Researcher: A single tyrosine stands out at this site, the only aromatic side chain on a surface of strands, loops and short helices. The target is ferrous iron transport protein A from a Clostridia bacterium.

Target sequence: MSINLALKYERPVRSSVYHAPNNKNYVVRDVPNISLLKSLGIRKNSQVYKKRTYRLGGPVLLVVDAREIALGKDIAEQIIVEEA

Starting binder, a 94-residue miniprotein: ESVRVESVEVEIEYKGRKFLFRAAFEGGYYVVTIKAEEDGEKKEFYLLAKESSENFNEFVETYRDFAPVIKALITPPKDKKDLRRALPKVVDEE

The predicted pose of the binder on its target:
């Protein structure tokens, strides 16, 4: 009976997309209630690609459905993601 | 009448390139849509920023010669009723 399935699935660390590493795909886990984000495809459980965070408190550049979207720091810090 | 979103849309030609800007205030955020044509291909991006604490200087400089126009448009106006006045600041600089 002791099949030790061990932690074969480790829950990815959640972070804001602002602080998440660049050049990776993420799954969105939480978003602020801003209707434009939803219309751009940034919603709970959607997938986004993060290109970069601009330095010195700059925006985050995402790609969603082949569109480049720049989100300011305050809004990007409210978007919670996990690695896809 | 339906709910009105206070917004402005302006077409600007600057240094030989056309830009279509749309700006609005939504949920306490200044929201800007910028559409530009580059090499015959339309390019668009969306910017959402809070009114007073964002540092976009490095991002704006990626637009090189167009940085003044971009900076003016993504800078939230102090009076939400005067969205159209956000544009004159760049025009006055000629």
């Amino acid at each position: 009976m002791s099949i030790n399935l061990a932690l074969k699935y480790e829950r990815p660390v959640r972070s804001s997309v602002y602080h998440a590493p660049n050049n990776k795909n993420y799954v969105v886990r939480d978003v602020p209630n801003i209707s434009l984000l939803k219309s751009l495809g940034i919603r709970k459980n959607s997938q986004v690609y993060k290109k970069r965070t601009y330095r010195l408190g700059g925006p985050v550049l995402l790609v969603v459905d082949a569109r480049e979207i720049a989100l300011g720091k305050d809004i990007a810090e409210q978007i919670i993601v996990e690695e896809a | 009448e339906s709910v009105r979103v206070e917004s402005v849309e302006v077409e600007i030609e600057y240094k030989g390139r056309k830009f279509l800007f749309r700006a609005a205030f939504e949920g306490g955020y200044y929201v800007v849509t910028i559409k530009a044509e580059e090499d015959g291909e339309k390019k668009e991006f969306y910017l959402l920023a809070k009114e007073s604490s964002e540092n976009f200087n490095e991002f704006v400089e990626t637009y090189r010669d167009f940085a003044p126009v971009i900076k003016a448009l993504i800078t939230p106006p102090k009076d939400k009723k005067d969205l159209r006045r956000a544009l004159p600041k760049v025009v006055d600089e000629e």

How do they meet?

Modeller: The structures, and every effect on binding, are computational predictions rather than measurements. The binder's fourth strand pairs with the target's backbone at A70 and G72. On one side, binder Y29, V31, Y46 and L48 cover a hydrophobic patch including target L36, L37, L40 and I75. On the other, the binder's first helix and the following loop lie against that tyrosine, target Y54, and the stretch running to P59. The best design so far is always the template for the next changes.

Researcher: After V31L/N55E, is the binder predicted to bind more or less avidly?

Modeller: More avidly, it seems, and this variant becomes the template. On the third strand, the longer L31 keeps target L36 and also reaches L40, plausibly filling out the hydrophobic patch. In the first helix, N55 hydrogen-bonded to the backbone of target L56, whereas E55 lies against target G72 and K73 and bonds to the K73 backbone. Either change could be responsible.

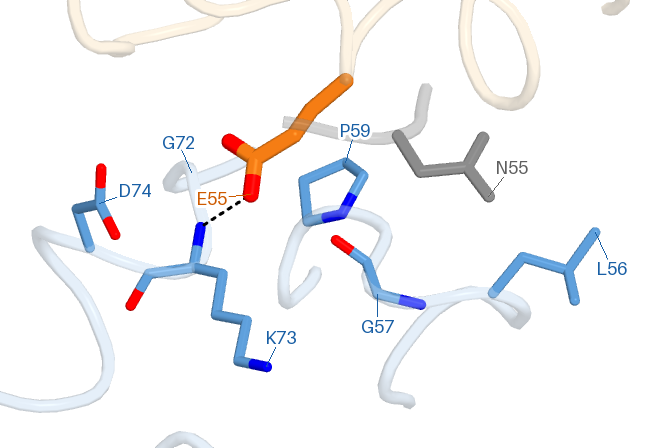
N55E near target L56, G72 and K73, with the old side chain gray, the new one orange and target residues blue. Dashes in these pictures mark polar contacts in a single prediction; the discussion ignores those that don't recur across predictions.

Researcher: Up, down or flat: how does L31W/L48Q/E55F affect predicted binding?

Modeller: Down. L48 lay among target L36, L37, L40, L71 and I75. Q48 preserves the strand pairing but keeps only I75 from that cluster, and a polar amide probably suits it poorly. W31 trades target L40 for L71, F55 gives up the backbone bond for target Y54, P59 and A70, and the whole binder shifts.

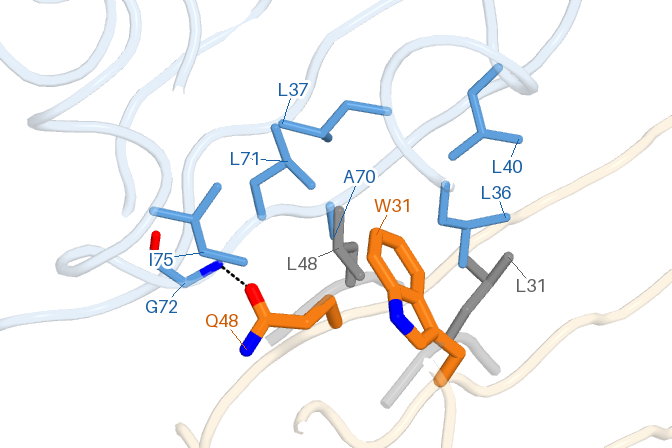
L48Q and L31W beside target L36, L37, L40, L71 and I75.

Researcher: Is A49G/K50P bad news for binding?

Modeller: Yes, very bad news in the prediction. Both sit on the pairing strand but only skim the target, A49 at G72 and I75, K50 at D74 and I75. G49 still skims, while P50 loses touch. Glycine loosens a strand and proline removes a backbone hydrogen-bond donor, so I suspect the strand itself suffers.

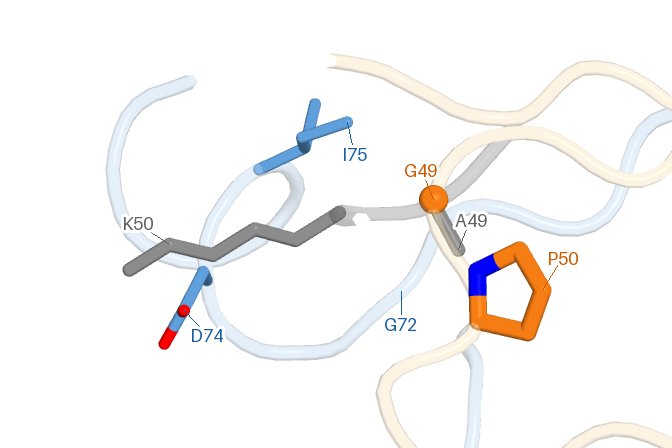
A49G and K50P near target G72, D74 and I75.

Researcher: Would E26Q/Y30F/F59L be expected to raise or lower binding?

Modeller: Neither, most likely, so the template stays. Q26 touches target L36 as E26 did, and position 30 still only brushes it. In the loop after the first helix, F59 met target Y54 and A70, while L59 meets P59 instead. A smaller hydrophobic side chain seems tolerable there, at least in this combination.

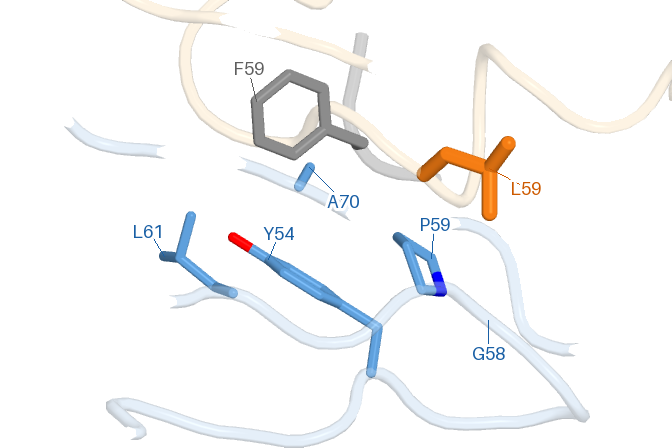
F59L beside target Y54, P59 and A70.

Researcher: What is the predicted effect of Y29F/L48F?

Modeller: Negative, and strongly so. F29 keeps target I34 but loses I75. F48 retains the backbone pairing, yet no longer reaches target L37 or L40. A flat ring may fit between those leucines less well than a branched chain, though the loss of the Y29 hydroxyl could matter too.

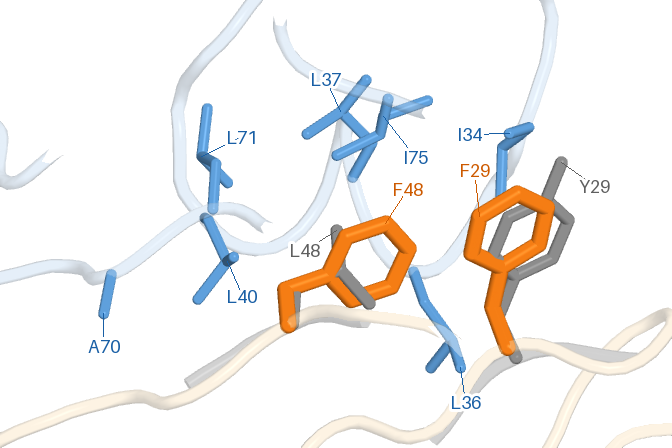
L48F and Y29F near target I34, L37, L40 and I75.

Researcher: Consider E26V/K50W. Does it raise, lower or preserve predicted binding?

Modeller: It lowers it sharply, and the binder cannot be placed reliably. E26, on the second strand, rested against target L36, and K50 lay close to the acidic target D74. Losing a positive charge there might hurt, but no dependable structure supports that idea.

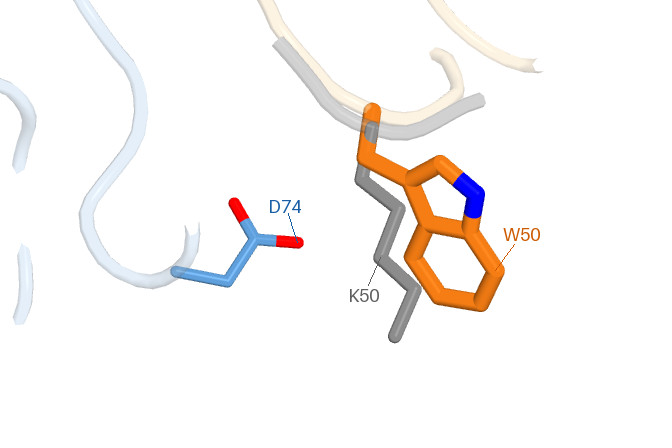
K50W beside target D74.

Researcher: After E44A/F45R/K50Y, is modelled binding more or less avid?

Modeller: Far less avid, it seems, again with no trustworthy placement. All three lie on the pairing strand. E44 and K50 made only glancing contact, but F45 rested against target E68 and A70. Arginine might seem a natural partner for that glutamate, yet this combination shows no benefit.

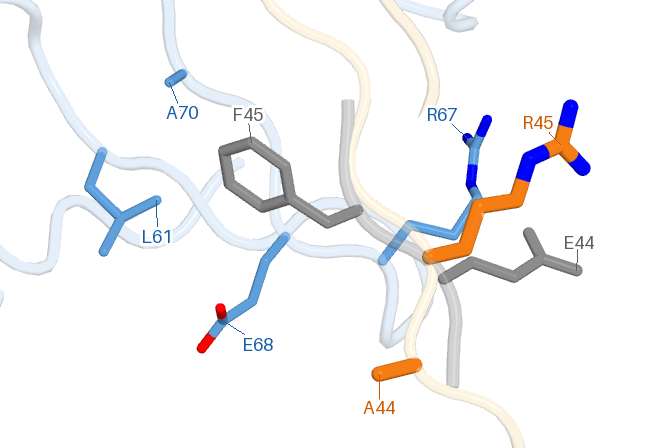
F45R and E44A near target R67, E68 and A70, with the variant laid onto the earlier design's pose.

Researcher: Up, down or flat for predicted binding with A24G/L47F?

Modeller: Down. On the pairing strand, L47 touched target A70, and F47 adds P59. On the second strand, G24 loses alanine's faint contact with target L36. The contacts hardly explain the drop, although glycine may weaken the binder's sheet.

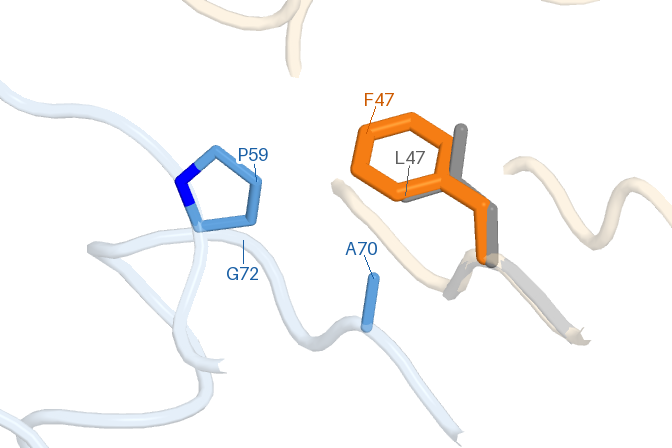
L47F beside target P59, A70 and G72.

Researcher: Is L47F/E58M/T62D bad news for binding?

Modeller: No, it is predicted to be very good news, and this becomes the template. F47 again spans target P59 and A70. In the first helix, E58 lay against target R55, whereas M58 settles along G57, G58 and P59. Glycines leave the backbone exposed, which may suit a flexible, nonpolar side chain. Position 62 is out of contact before and after. Binder E55 also gains target P59, and binder Y63 hydrogen-bonds to target E68. L47F is evidently compatible with a gain, but no single change can claim it.

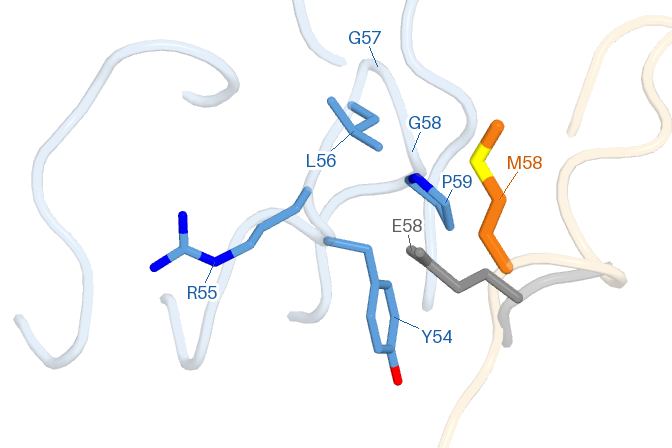
E58M along target R55, G57, G58 and P59.

Researcher: Would A49G/R85E be expected to raise or lower binding?

Modeller: Lower it a great deal, most likely. G49 grazes target G72 and I75 as alanine did, and position 85, in the third helix, stays off the interface. Yet binder M58 loses target G57 and G58, and binder F59 loses Y54. The effect looks indirect, perhaps through a looser strand or the charge reversal.

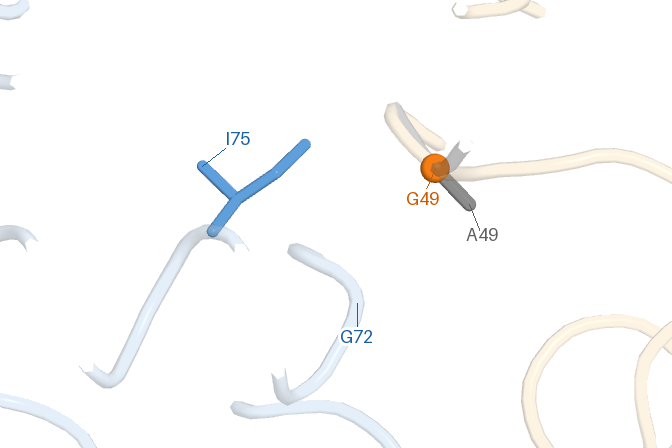
A49G near target G72 and I75.

Researcher: What is the predicted effect of I74V/T75E/D79R?

Modeller: Negative, by a wide margin. These positions, in the binder's second helix and the loop beyond, make no lasting target contact in either form. Even so, binder F45 loses target A70, and M58 moves from target G57 toward Y54, which F59 leaves. They may help support the binding face, but the contacts don't show how.

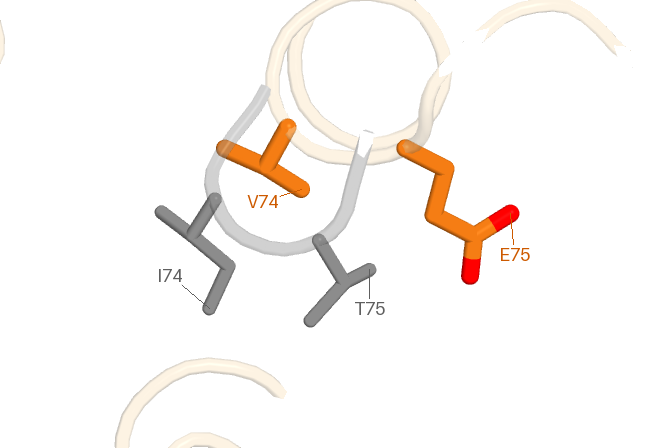
I74V and T75E, with the old binder laid onto the new pose and no target residue close enough to draw.

Researcher: Consider K18R/F45H. Is predicted binding raised, lowered or preserved?

Modeller: Lowered. Position 18, on the second strand, remains away from the target. F45 covered target E68 and A70, but the smaller, more polar H45 only grazes E68. Binder Y63 also loses its bond to target E68, and F59 its contact with target P59. Reduced hydrophobic cover is a plausible cause.

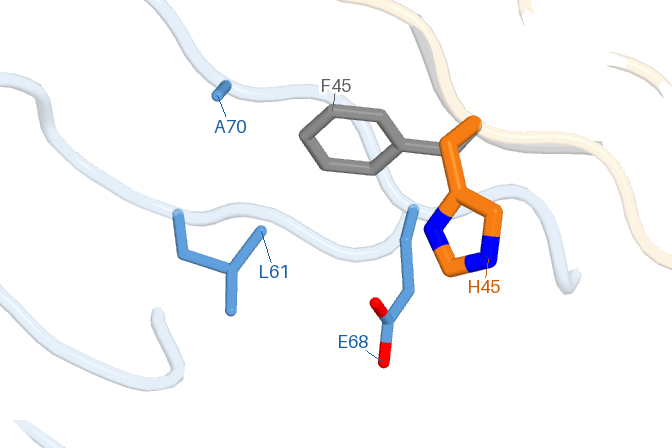
F45H beside target L61, E68 and A70.

Researcher: With G28D/V91L, is the binder predicted to bind more or less avidly?

Modeller: Less avidly, it seems. Both are loop positions with no lasting target contact. Binder E26 gains hydrogen bonds to the backbone of target S35 and L36, but M58 loses target G57, and F59 loses target Y54 and P59. Glycine may allow a turn that aspartate strains, though that is conjecture.

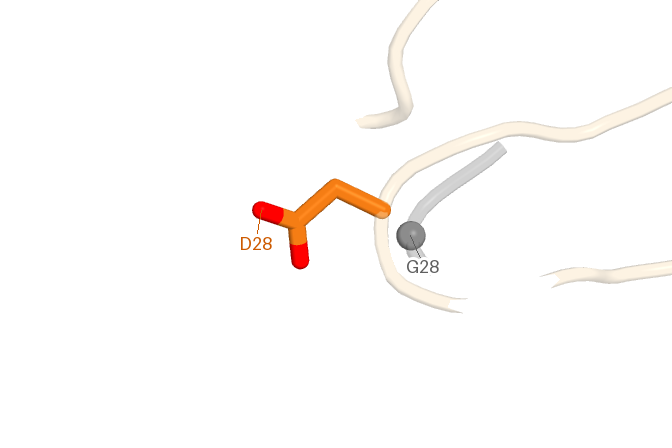
G28D, with no target residue close enough to draw.

Researcher: Is predicted binding up, down or flat with F45H/A49G?

Modeller: Far down. H45 again lets go of target A70, and G49 brushes only I75. Binder F59 loses target Y54 and P59, while M58 moves from G57 toward Y54. Weakening the pairing strand in two places may unsettle the helix and loop beside it.

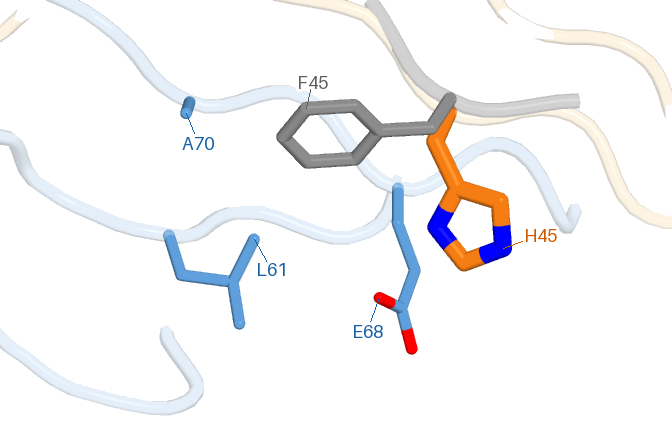
F45H near target L61, E68 and A70.

Researcher: Is F19Y/F45H/A49G bad news for binding?

Modeller: Yes, in the prediction, though less severe than F45H/A49G alone. The same contacts disappear, but binder E55 now also lies against target G58 and K73. F19Y, on the second strand, is the only difference and stays clear of the target, so any softening is presumably indirect.

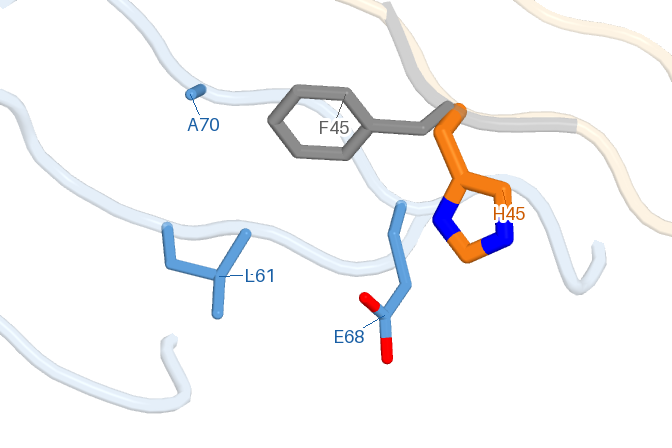
F45H alongside target L61, E68 and A70.

Researcher: Would E44A/E55L/F59E be expected to raise or lower binding?

Modeller: Lower it, most likely. Position 44 stays marginal. E55 touched target P59 and G72 and bonded to the K73 backbone, a bond leucine's side chain cannot make, and L55 drops out of contact. E59 keeps target Y54 but loses P59 and A70, nonpolar surfaces that probably suit a charge poorly.

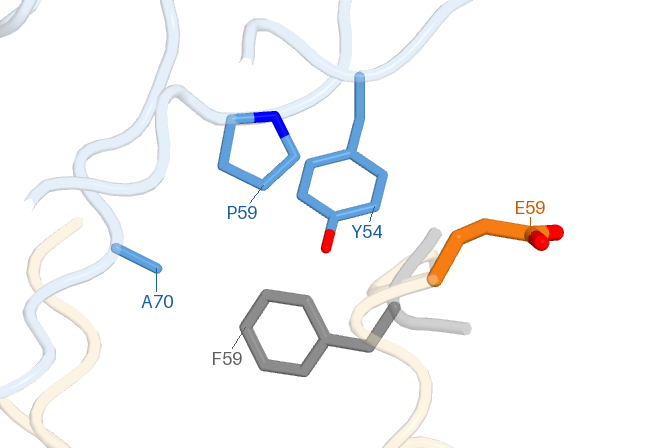
F59E beside target Y54, P59 and A70.

Researcher: What does E44G/K50P/V60L do to predicted binding?

Modeller: Negative, severely, with no reliable bound arrangement. In the template, E44 grazes target R67 and E68, K50 lies against D74, and V60 touches Y54. Glycine and proline at opposite ends of the pairing stretch could well disrupt it, though V60L may contribute.

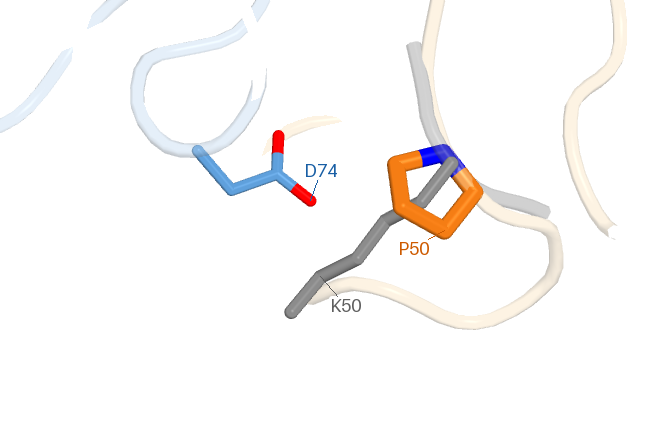
K50P beside target D74.

Researcher: Consider F45K/V60L/I74V. Does it raise, lower or preserve predicted binding?

Modeller: It lowers it. K45 forms a salt bridge with target E68 but gives up A70. L60 loses valine's contact with target Y54, and position 74 stays remote. Binder E61 and D62 find polar partners in target R55 and Y54, while F59 loses Y54 and P59. The new polar contacts apparently fail to repay the lost hydrophobic ones.

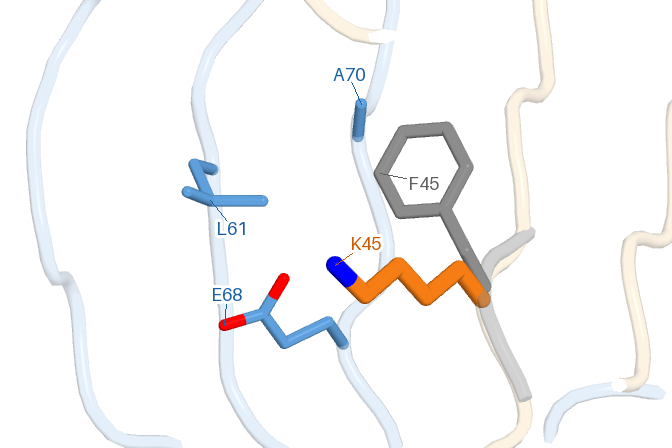
F45K beside target L61, E68 and A70.

Researcher: After Y30H/E55Q, is modelled binding more or less avid?

Modeller: Much less avid, it seems. H30, on the third strand, loses a faint contact with target L36. Q55 keeps target P59 but loses G72 and the K73 backbone bond, and binder M58 slips off target G57 and P59. A carboxylate may hold that backbone better than a neutral amide, although Y30H could also disturb the binder's sheet.

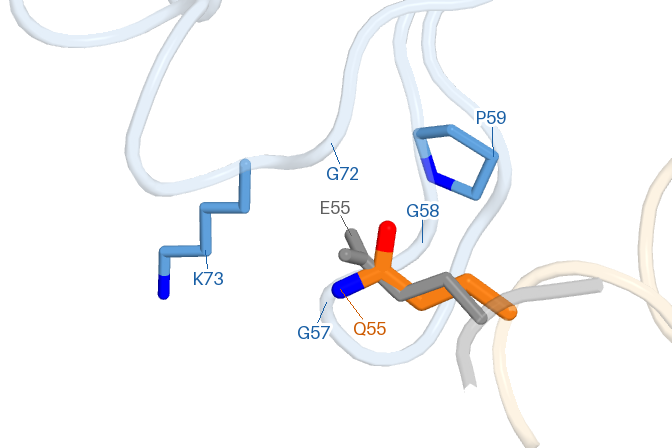
E55Q near target P59, G72 and K73.

Researcher: Which design comes out best overall?

Modeller: The one carrying V31L/N55E and L47F/E58M/T62D. Its predicted binding is far better than the start's, and its interface is modelled with confidence.

Final sequence: ESVRVESVEVEIEYKGRKFLFRAAFEGGYYLVTIKAEEDGEKKEFYFLAKESSEEFNMFVEDYRDFAPVIKALITPPKDKKDLRRALPKVVDEE

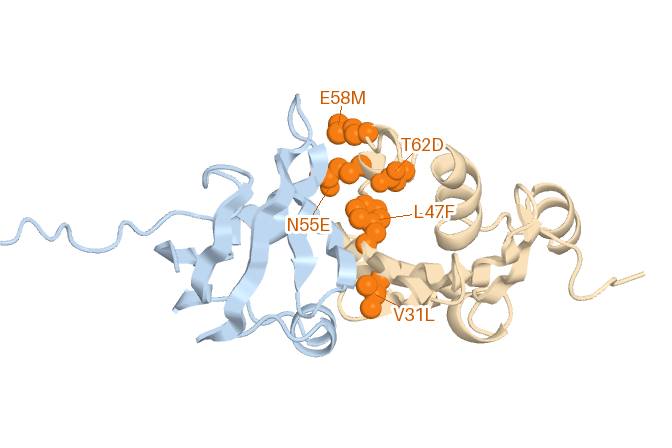
The final complex, with the target pale blue, the binder pale orange and side chains that differ from the start shown as orange spheres.

Researcher: So what does this target want from a binder?

Modeller: The predictions favor an intact strand, with binder Y46 and L48 pairing along the backbone of target E68, A70 and G72. On one side, they favor leucines at binder 48 and 31, with tyrosines at 29 and 46, covering the patch around target L36, L40 and I75. On the other, they favor phenylalanines at binder 45 and 47, methionine at 58 and a hydrophobic residue at 59, spread over target Y54, G57 to P59, and A70. At the rim, they prefer binder E55 bonding to the backbone of target K73, and binder K50 beside target D74.

They disfavor glycine or proline in the pairing strand, glutamine or phenylalanine at binder 48, polar replacements at 45, and glutamate at 59. Even changes away from the interface can accompany large predicted losses. Because every variant combines changes, these preferences are inferences rather than isolated effects.